# Side chain by side chain: a minibinder for pantoate–beta-alanine ligase

Our target is pantoate–beta-alanine ligase (AMP-forming) from Bacillales.

Target sequence: MVTVVNKLFNIVMPDYAYFGKKDAQQLAIVEQMVKDFNHAVEIIGIDIVREADGLAKSSRNVYLTEQERQEAVHLSKSLLLAQALYQDGERQSKVIIDRVTQYLESHISGRIEEVAVYSYPQLVEQHEITGRIFISLAVKFSKARLIDNIIIGAE

Starting minibinder: DDDEKFFIFLFPNFEVDEDELDALLEEAIKHFPKHVKYYERRSEEVLERIKDDEDLREVYRVMRKVLRRFRRKWREYLRRQ

Predicted starting complex, target first:
Amino acid sequence: MVTVVNKLFNIVMPDYAYFGKKDAQQLAIVEQMVKDFNHAVEIIGIDIVREADGLAKSSRNVYLTEQERQEAVHLSKSLLLAQALYQDGERQSKVIIDRVTQYLESHISGRIEEVAVYSYPQLVEQHEITGRIFISLAVKFSKARLIDNIIIGAE
Amino acid sequence: DDDEKFFIFLFPNFEVDEDELDALLEEAIKHFPKHVKYYERRSEEVLERIKDDEDLREVYRVMRKVLRRFRRKWREYLRRQ
């Protein structure tokens, strides 16, 4: 990914490159590459595009059953819970992970594949949160794997 | 000013989610409607330059898809004016 994007930037020299925040890890990596290689490209992170109820838009959403579609809004709601905990002063990543996991377990039938907290943009696990963080979710429903994330602490 | 600014769209692993792409294009068109002709011309030039580059095969595929959907979204935007 990074090698191909670097080659592309050298050939194309775009003024701006838009990158959806749905995969914030890739966004952070590309931002670092631009900095390391002194590309003039400005990387613009675009907020996750969502349905009216908060579900991240994805072509995979069509594979959700009606019940699963009703449950899927809880992915984004669990991230809002994490944000509220952070805003209320919680700085232990395990506490946030456990609370988000418990929330999801009580609201969805899918299998929770990931609830993780990383520093942003360094993408390092932290026991005690300092600075910006990236929270990542992955849930496997019957026929669809859904992902979502939030970046907290960036102002 | 922004008429000559070139934008590209990047997707993780070059896997395009069409609903996400459409929503991103709608936002971009709304903010930068004046540079559509420049974007189309520049995109065609880039596509021609990279079409035979084996390392950029997936980029080529993605850019073609983005340009096609951009044209469709632009026509839809104009109809709503």

Every structure and binding outcome here is a computed prediction, with nothing measured at the bench.

## 1. F7Y

Evaluating F7Y suggests poorer predicted binding to the target. In the starting design, our first parent, Phe7 sits on the binder's first strand and rests against target Tyr16 and Tyr18. Tyrosine adds only a hydroxyl, yet the model can no longer place the binder reliably. Perhaps that polar group is hard to accommodate beside the target's rings, but we have no trustworthy new contacts to check. We keep the parent.

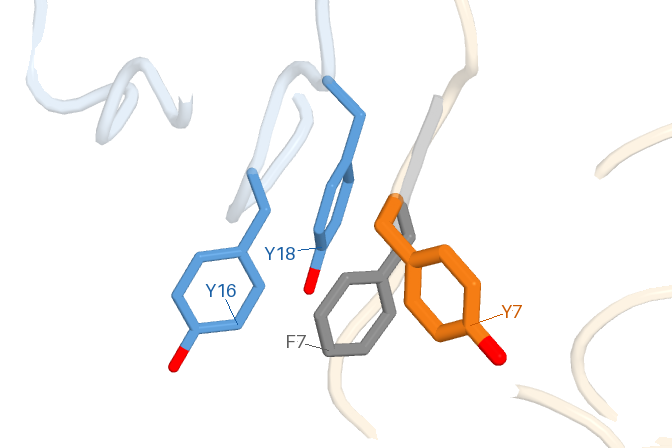
F7Y, with the old side chain in gray, the new one in orange, and target Tyr16 and Tyr18 in blue. Here and below, any dashes link polar atoms that lie close in one sampled model; the text counts only contacts that most of the models share.

## 2. F7Y/L10E/D53N

Should F7Y/L10E/D53N be made, recognition of the target is expected to deteriorate. Again, no dependable arrangement emerges. In the parent, strand residue Leu10 lies against target Phe9 and Phe19, an unpromising place for a carboxylate, while loop residue Asp53 forms a salt bridge with target Lys7 that neutral asparagine cannot reproduce. But F7Y is harmful on its own, so we cannot tell what the other two cost.

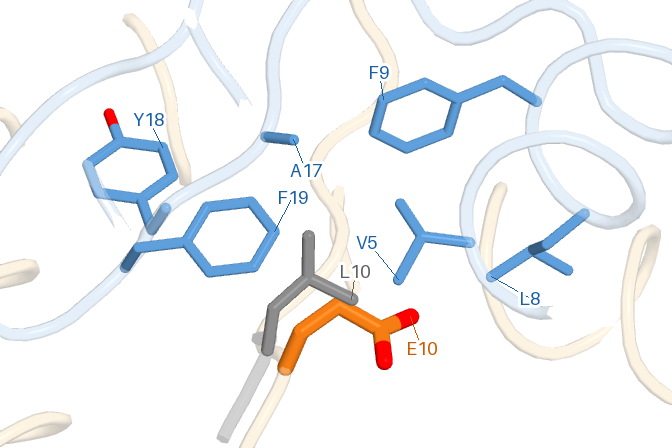
L10E among target residues including Phe9, Tyr18 and Phe19.

## 3. L56I

We try L56I, and binding to the target holds about steady, according to the model. From its binder loop, either side chain touches target Val4 and Lys7. This spot seems to tolerate a differently branched hydrocarbon of the same size. With nothing gained, Leu56 stays.

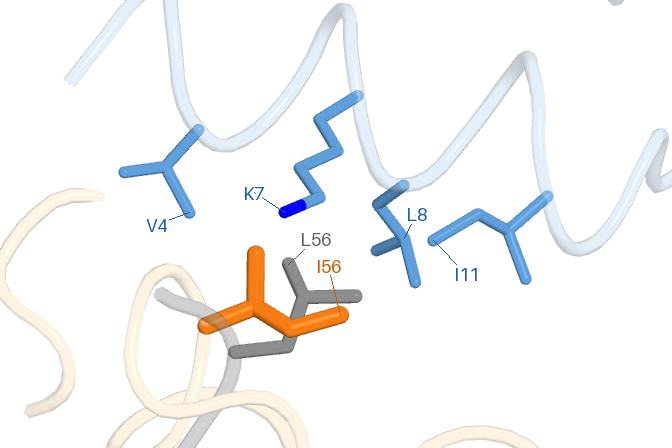
L56I beside target Val4, Lys7, Leu8 and Ile11.

## 4. F6L/E20R/R49K

Introduced into the binder, F6L/E20R/R49K gives a predicted affinity that is severely compromised. The modelled complex is too uncertain to read, so consider the parent. Its strand residue Phe6 covers target Val12 and Pro14. Glu20, in the first helix, grazes target Lys22, which an arginine might repel. Arg49, in the second helix, donates a hydrogen bond to the backbone of target Ile11, which a shorter lysine might miss. We cannot separate these effects, and the variant is dropped.

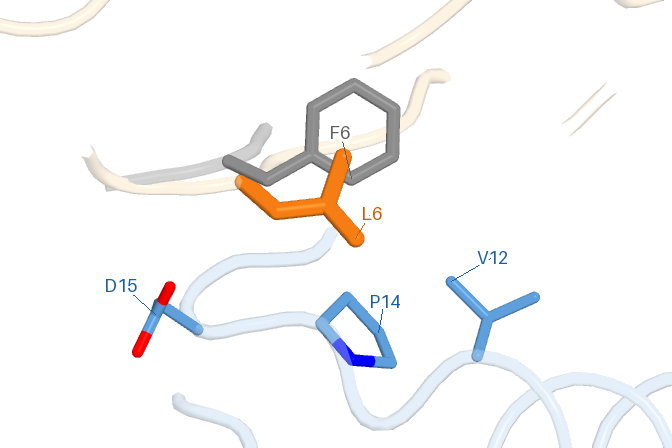
F6L with target Val12, Pro14 and Asp15.

## 5. H31D

Assessing H31D suggests better binding in the model. His31, in the binder's first helix, has no lasting contact with the target, whereas Asp31 forms a hydrogen bond with target Tyr18. A carboxylate is a good acceptor for a tyrosine hydroxyl, which plausibly explains the gain.

Notice that more of the helix engages too: binder Asp19, Leu24 and Glu27 pick up contacts with target Lys57, Tyr18 and Ile46, respectively. This variant becomes the parent.

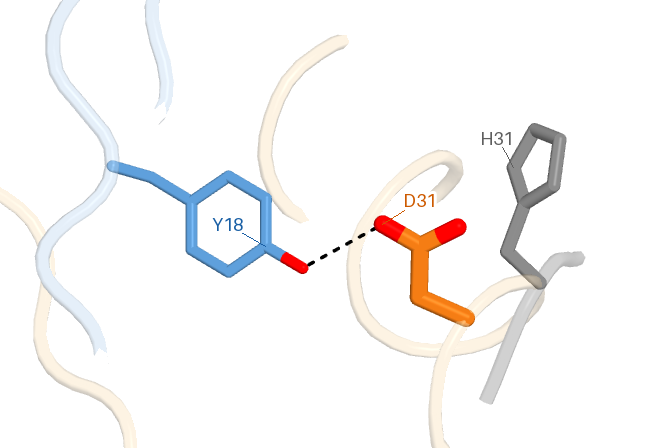
H31D next to target Tyr18.

## 6. P12I/F14N/L56K

If we make P12I/F14N/L56K, recognition is predicted to weaken. All three lie in binder loops. Ile12 keeps proline's contacts with target Phe19 and Gln26, and exchanges Asp23 for Met1 and Val5. Asn14 gives up the phenylalanine's hold on target Met1 and Val4, and position 56, now lysine, moves from target Lys7 to Ile11. Losing hydrophobic cover and bringing like charges close are both plausible costs. The parent stands.

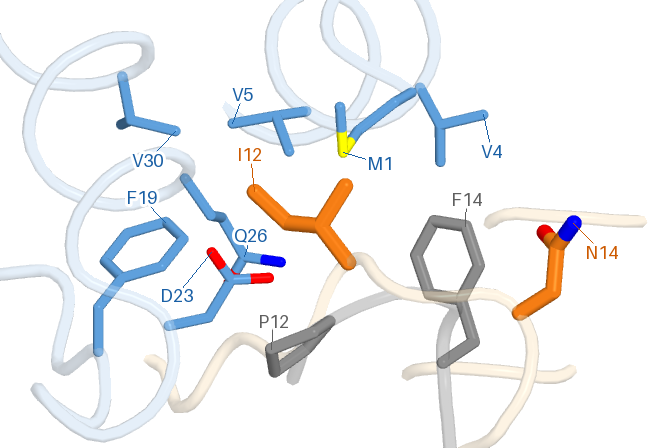
P12I/F14N with target Met1, Val4, Val5, Phe19, Asp23 and Gln26.

## 7. E27A

Next comes E27A, and modelled binding stays roughly level. Glu27, in the binder's first helix, leans on target Tyr18 and Ile46, which alanine hardly reaches. Some contacts elsewhere fade as well, so the contacts alone do not explain the even result. The glutamate appears dispensable, but the parent is unchanged.

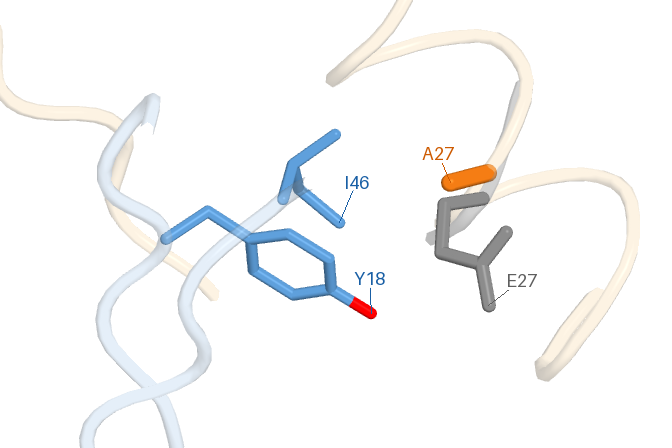
E27A facing target Tyr18 and Ile46.

## 8. E27A/F32H/R49E

Built into the parent, E27A/F32H/R49E gives a computed affinity that is improved. This time Ala27 does reach target Tyr18 and Ile46. In the loop after the first helix, His32 keeps phenylalanine's contacts with target Tyr16 and Tyr18 and adds a hydrogen bond to Tyr18. Glu49, meanwhile, loses arginine's hydrogen bond to target Ile11 and only brushes that residue.

A ring that can also form hydrogen bonds suits a tyrosine surface, making His32 an appealing explanation, though no variant isolates it. We carry all three substitutions forward.

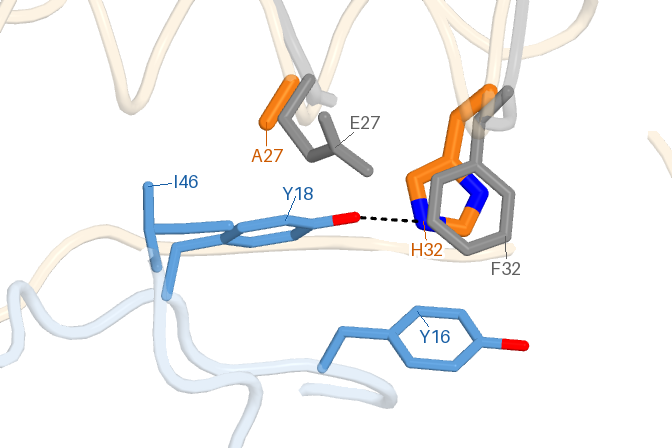
F32H/E27A with target Tyr16, Tyr18 and Ile46.

## 9. F6L/P12R/L24M

The calculation for F6L/P12R/L24M suggests better binding to the target. Leu6 preserves the contacts with target Val12 and Pro14 and the backbone hydrogen bonds to Asp15 and Tyr16. Arg12 keeps only target Asp23 of proline's partners, an opposite charge, although no salt bridge appears. Where Leu24 touches only target Ile46, the longer, flexible Met24 spreads over Tyr18 and Phe19 too.

The hydrogen bond from binder His32 disappears, so it seems inessential. We also see that F6L, part of variant 4, can belong to a favorable combination. This is our new parent.

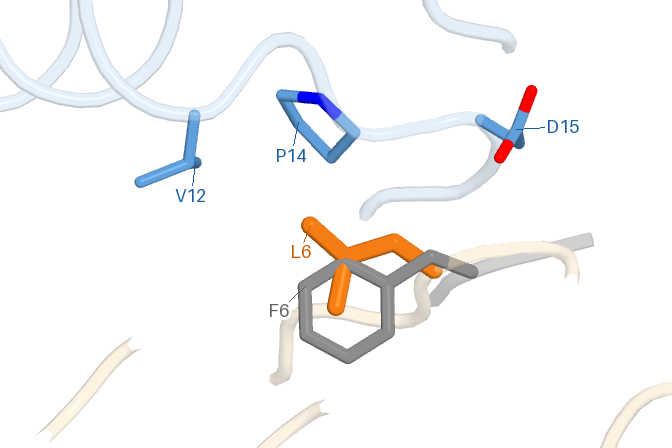
F6L alongside target Val12, Pro14 and Asp15.

## 10. D3Y/L10H/M24L

Should D3Y/L10H/M24L be made, predicted recognition will deteriorate sharply. Near the binder's amino terminus, Tyr3 replaces an unengaged aspartate and merely skims target Asp15. Leu24 here retains methionine's partners.

The conspicuous change is at His10, which loses leucine's contacts with target Val5 and Phe19 and its backbone hydrogen bond to Tyr18. Binder Lys5 and Leu6 shed contacts as well. A polar ring in this hydrophobic site may be loosening the strand. We keep the parent.

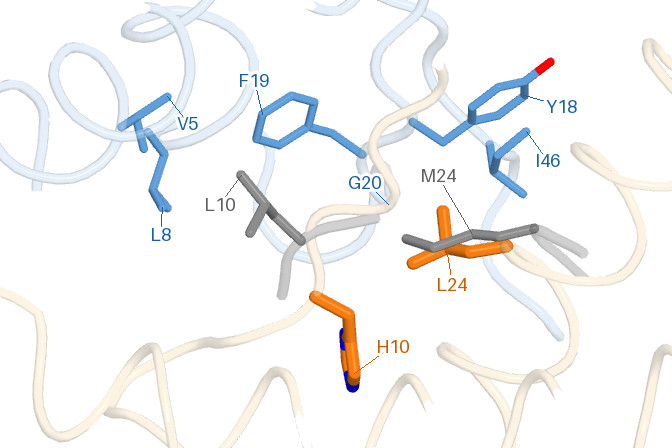
M24L/L10H with target Val5, Leu8, Tyr18, Phe19 and Ile46.

## 11. M24L

We try M24L alone, and binding drops, according to the model. Leucine still meets target Tyr18 and Ile46 but loses Phe19, while binder Ala27 regains target Ile46. This single substitution tells us that methionine is preferred in this parent, and it stays. Its reach may be the reason, although leucine does touch Phe19 in variant 10, so that contact is not exclusive to methionine.

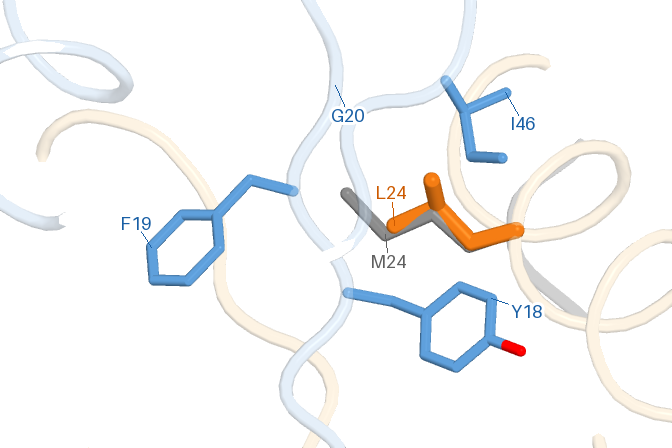
M24L near target Tyr18, Phe19, Gly20 and Ile46.

## 12. R12M/A23N/V59P

Placed in the binder, R12M/A23N/V59P gives an expected affinity that is greatly reduced. Met12 leaves target Asp23 and scarcely reaches Val4. Asn23, in the first helix, meets target Val49 more firmly than alanine does, and Pro59, in the third, adds target Val4 to valine's contact with Leu8.

However, the whole binder shifts, and its Leu6 loses target Pro14 and the backbone pairing with Asp15. Proline lacks the amide hydrogen that a helix relies on, so distortion is one reasonable guess. None of these is kept.

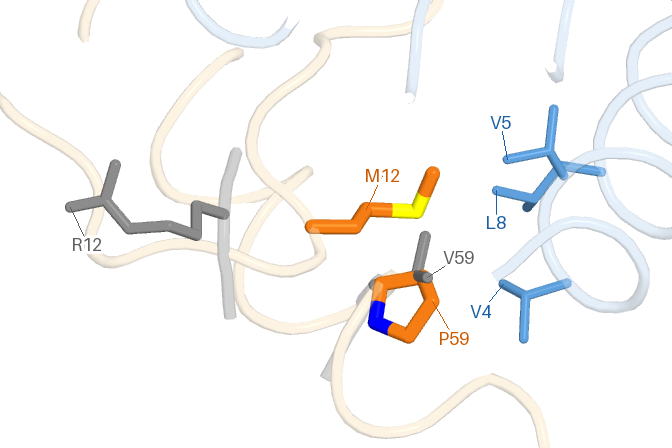
R12M/V59P near target Val4, Val5 and Leu8, with the old binder laid onto the new pose.

## 13. D19V

Scoring D19V suggests poorer modelled binding. Asp19, early in the binder's first helix, lies against target Val49 and Lys57, while valine touches Lys57 and Ser58. The substitution removes a negative charge beside a lysine, and valine is also a modest helix former. Either could matter, although the parent shows no salt bridge here. Asp19 remains.

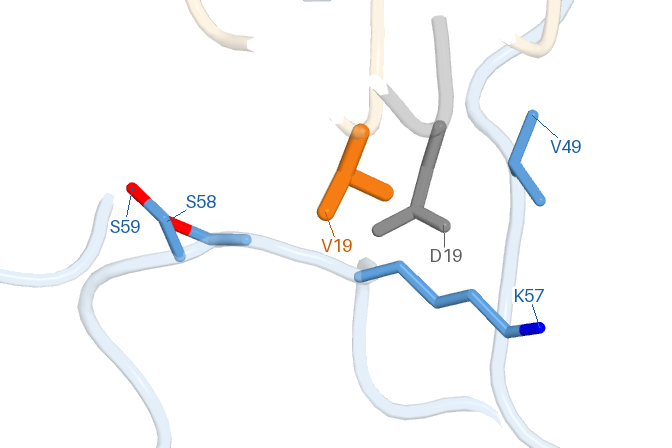
D19V with target Val49, Lys57, Ser58 and Ser59.

## 14. L6F/L10H/D19V

If L6F/L10H/D19V is made, recognition is expected to decline. Phe6 touches target Tyr16 but lacks leucine's contacts with Val12 and Pro14 and its backbone hydrogen bonds. His10 abandons target Val5, Tyr18 and Phe19, and Val19 trades target Val49 for Ser58 and Ser59.

The binder moves, and its Phe9 now pairs with the backbone of target Tyr18 in place of residue 10, as though the strand has slipped by one position. Phe6 pairs normally in earlier parents, so suspicion falls on His10, along with the already unfavorable Val19. The parent stays.

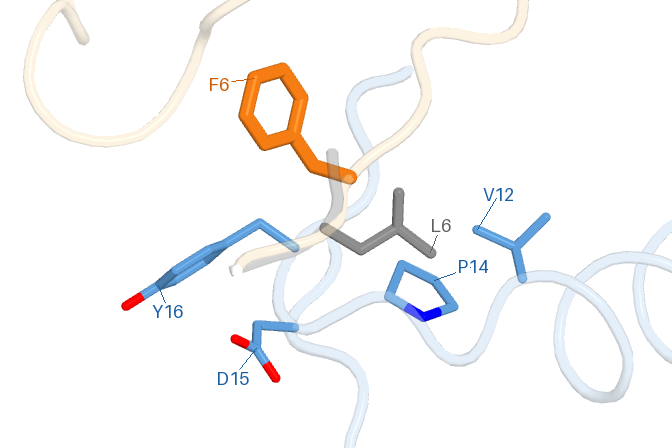
L6F with target Val12, Pro14, Asp15 and Tyr16.

## 15. I8F/L10Y/A28G

Introduced together, I8F/L10Y/A28G gives a predicted affinity that is badly compromised. Both strand positions keep their backbone hydrogen bonds and actually touch more of the target. Phe8 adds target Leu8, Phe9, Val12 and Ala17, and Tyr10 adds target Leu8 and Gln26. In the first helix, Gly28 nearly loses alanine's contact with target Tyr18.

Farther away, binder Phe14, Glu49 and Asp55 lose packing against target Met1, Ile11 and Lys7, respectively. The larger rings may prop the surfaces apart, and glycine may weaken the helix. We discard the variant.

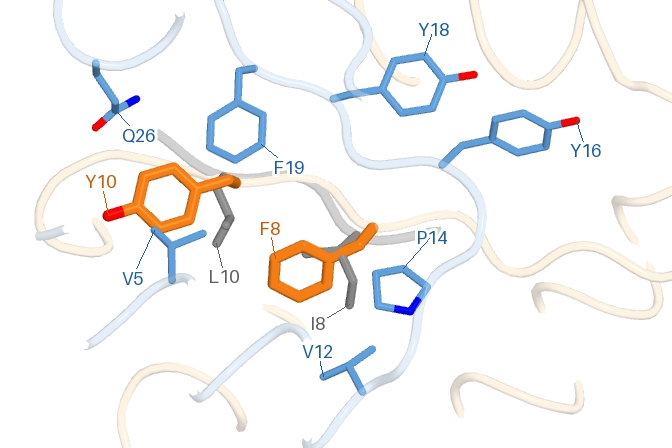
I8F/L10Y among target Val5, Val12, Pro14, Tyr16, Tyr18, Phe19 and Gln26.

## 16. F9K/L56W/V59E

Evaluating F9K/L56W/V59E suggests far poorer predicted binding. The model finds no convincing placement, so we reason from the parent. There, strand residue Phe9 rests on target Tyr18, while Leu56 and Val59 both cover target Leu8. The variant puts charges at two hydrophobic contacts and a bulky ring at the other. Any of these could disturb the fit, and we take none forward.

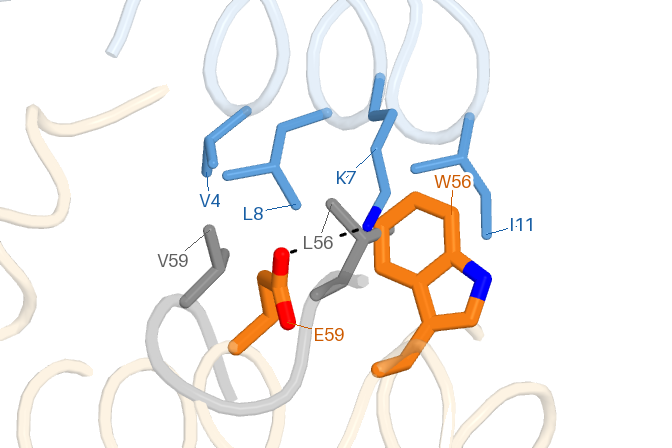
L56W/V59E beside target Val4, Lys7, Leu8 and Ile11.

## 17. E49Q

We try E49Q, and computed binding is essentially unchanged. Gln49 keeps glutamate's contact with target Ile11 and adds a hydrogen bond to its backbone, as an amide donor can. That bond brings no evident benefit, perhaps because it only replaces one made with water. We retain Glu49.

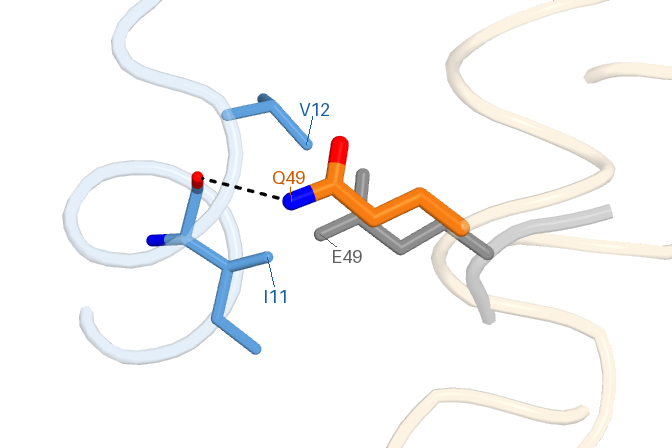
E49Q next to target Ile11 and Val12.

## What this target wants from a binder

The best design is variant 9, which carries F6L/P12R/L24M/E27A/H31D/F32H/R49E. It is predicted to bind far better than the start, and its interface is modelled with confidence.

Final sequence: DDDEKLFIFLFRNFEVDEDELDAMLEAAIKDHPKHVKYYERRSEEVLEEIKDDEDLREVYRVMRKVLRRFRRKWREYLRRQ

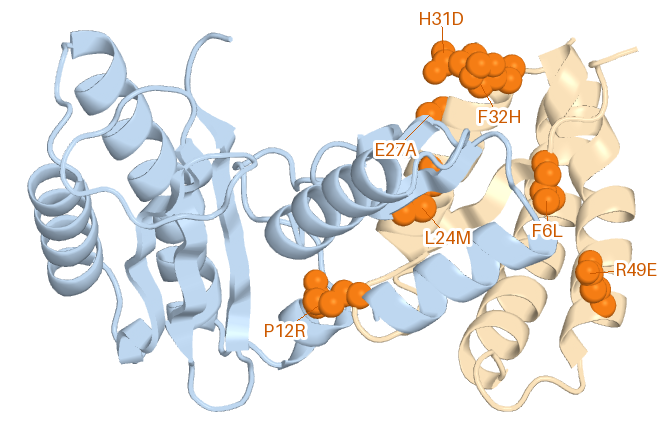
The final complex, with the target in pale blue, the binder in pale orange, and side chains that differ from the start as orange spheres.

First, the predictions favor a hydrophobic binder strand, residues 6 to 10, paired with the backbone of target Asp15, Tyr16 and Tyr18. Position 6 accepts leucine or phenylalanine, Phe7 and Phe9 meet the target's tyrosines, and Ile8 and Leu10 supply medium-sized aliphatic groups. Every variant that replaces Leu10 fares worse, though always with other substitutions present.

Second, they favor a first helix that engages target Tyr18 and its surroundings, with a flexible methionine at 24, a hydrogen-bond acceptor such as aspartate at 31, and aspartate at 19 beside target Lys57. Each preference is supported by a single substitution.

Third, the favored design covers the target's amino-terminal helix with binder Phe14, Val46, Leu56 and Val59, while Asp53 and Asp55 form salt bridges with target Lys7. There is some freedom in the binder: position 27 takes glutamate or alanine, 49 takes glutamate or glutamine, and 56 takes leucine or isoleucine.

As for what to avoid, the predictions argue against tyrosine at binder position 7. Less directly, they warn against charges or oversized rings at hydrophobic contacts, and against proline or glycine in the helices. Extra contacts alone do not ensure better predicted binding, especially when the strand pairing or the surrounding fit is lost.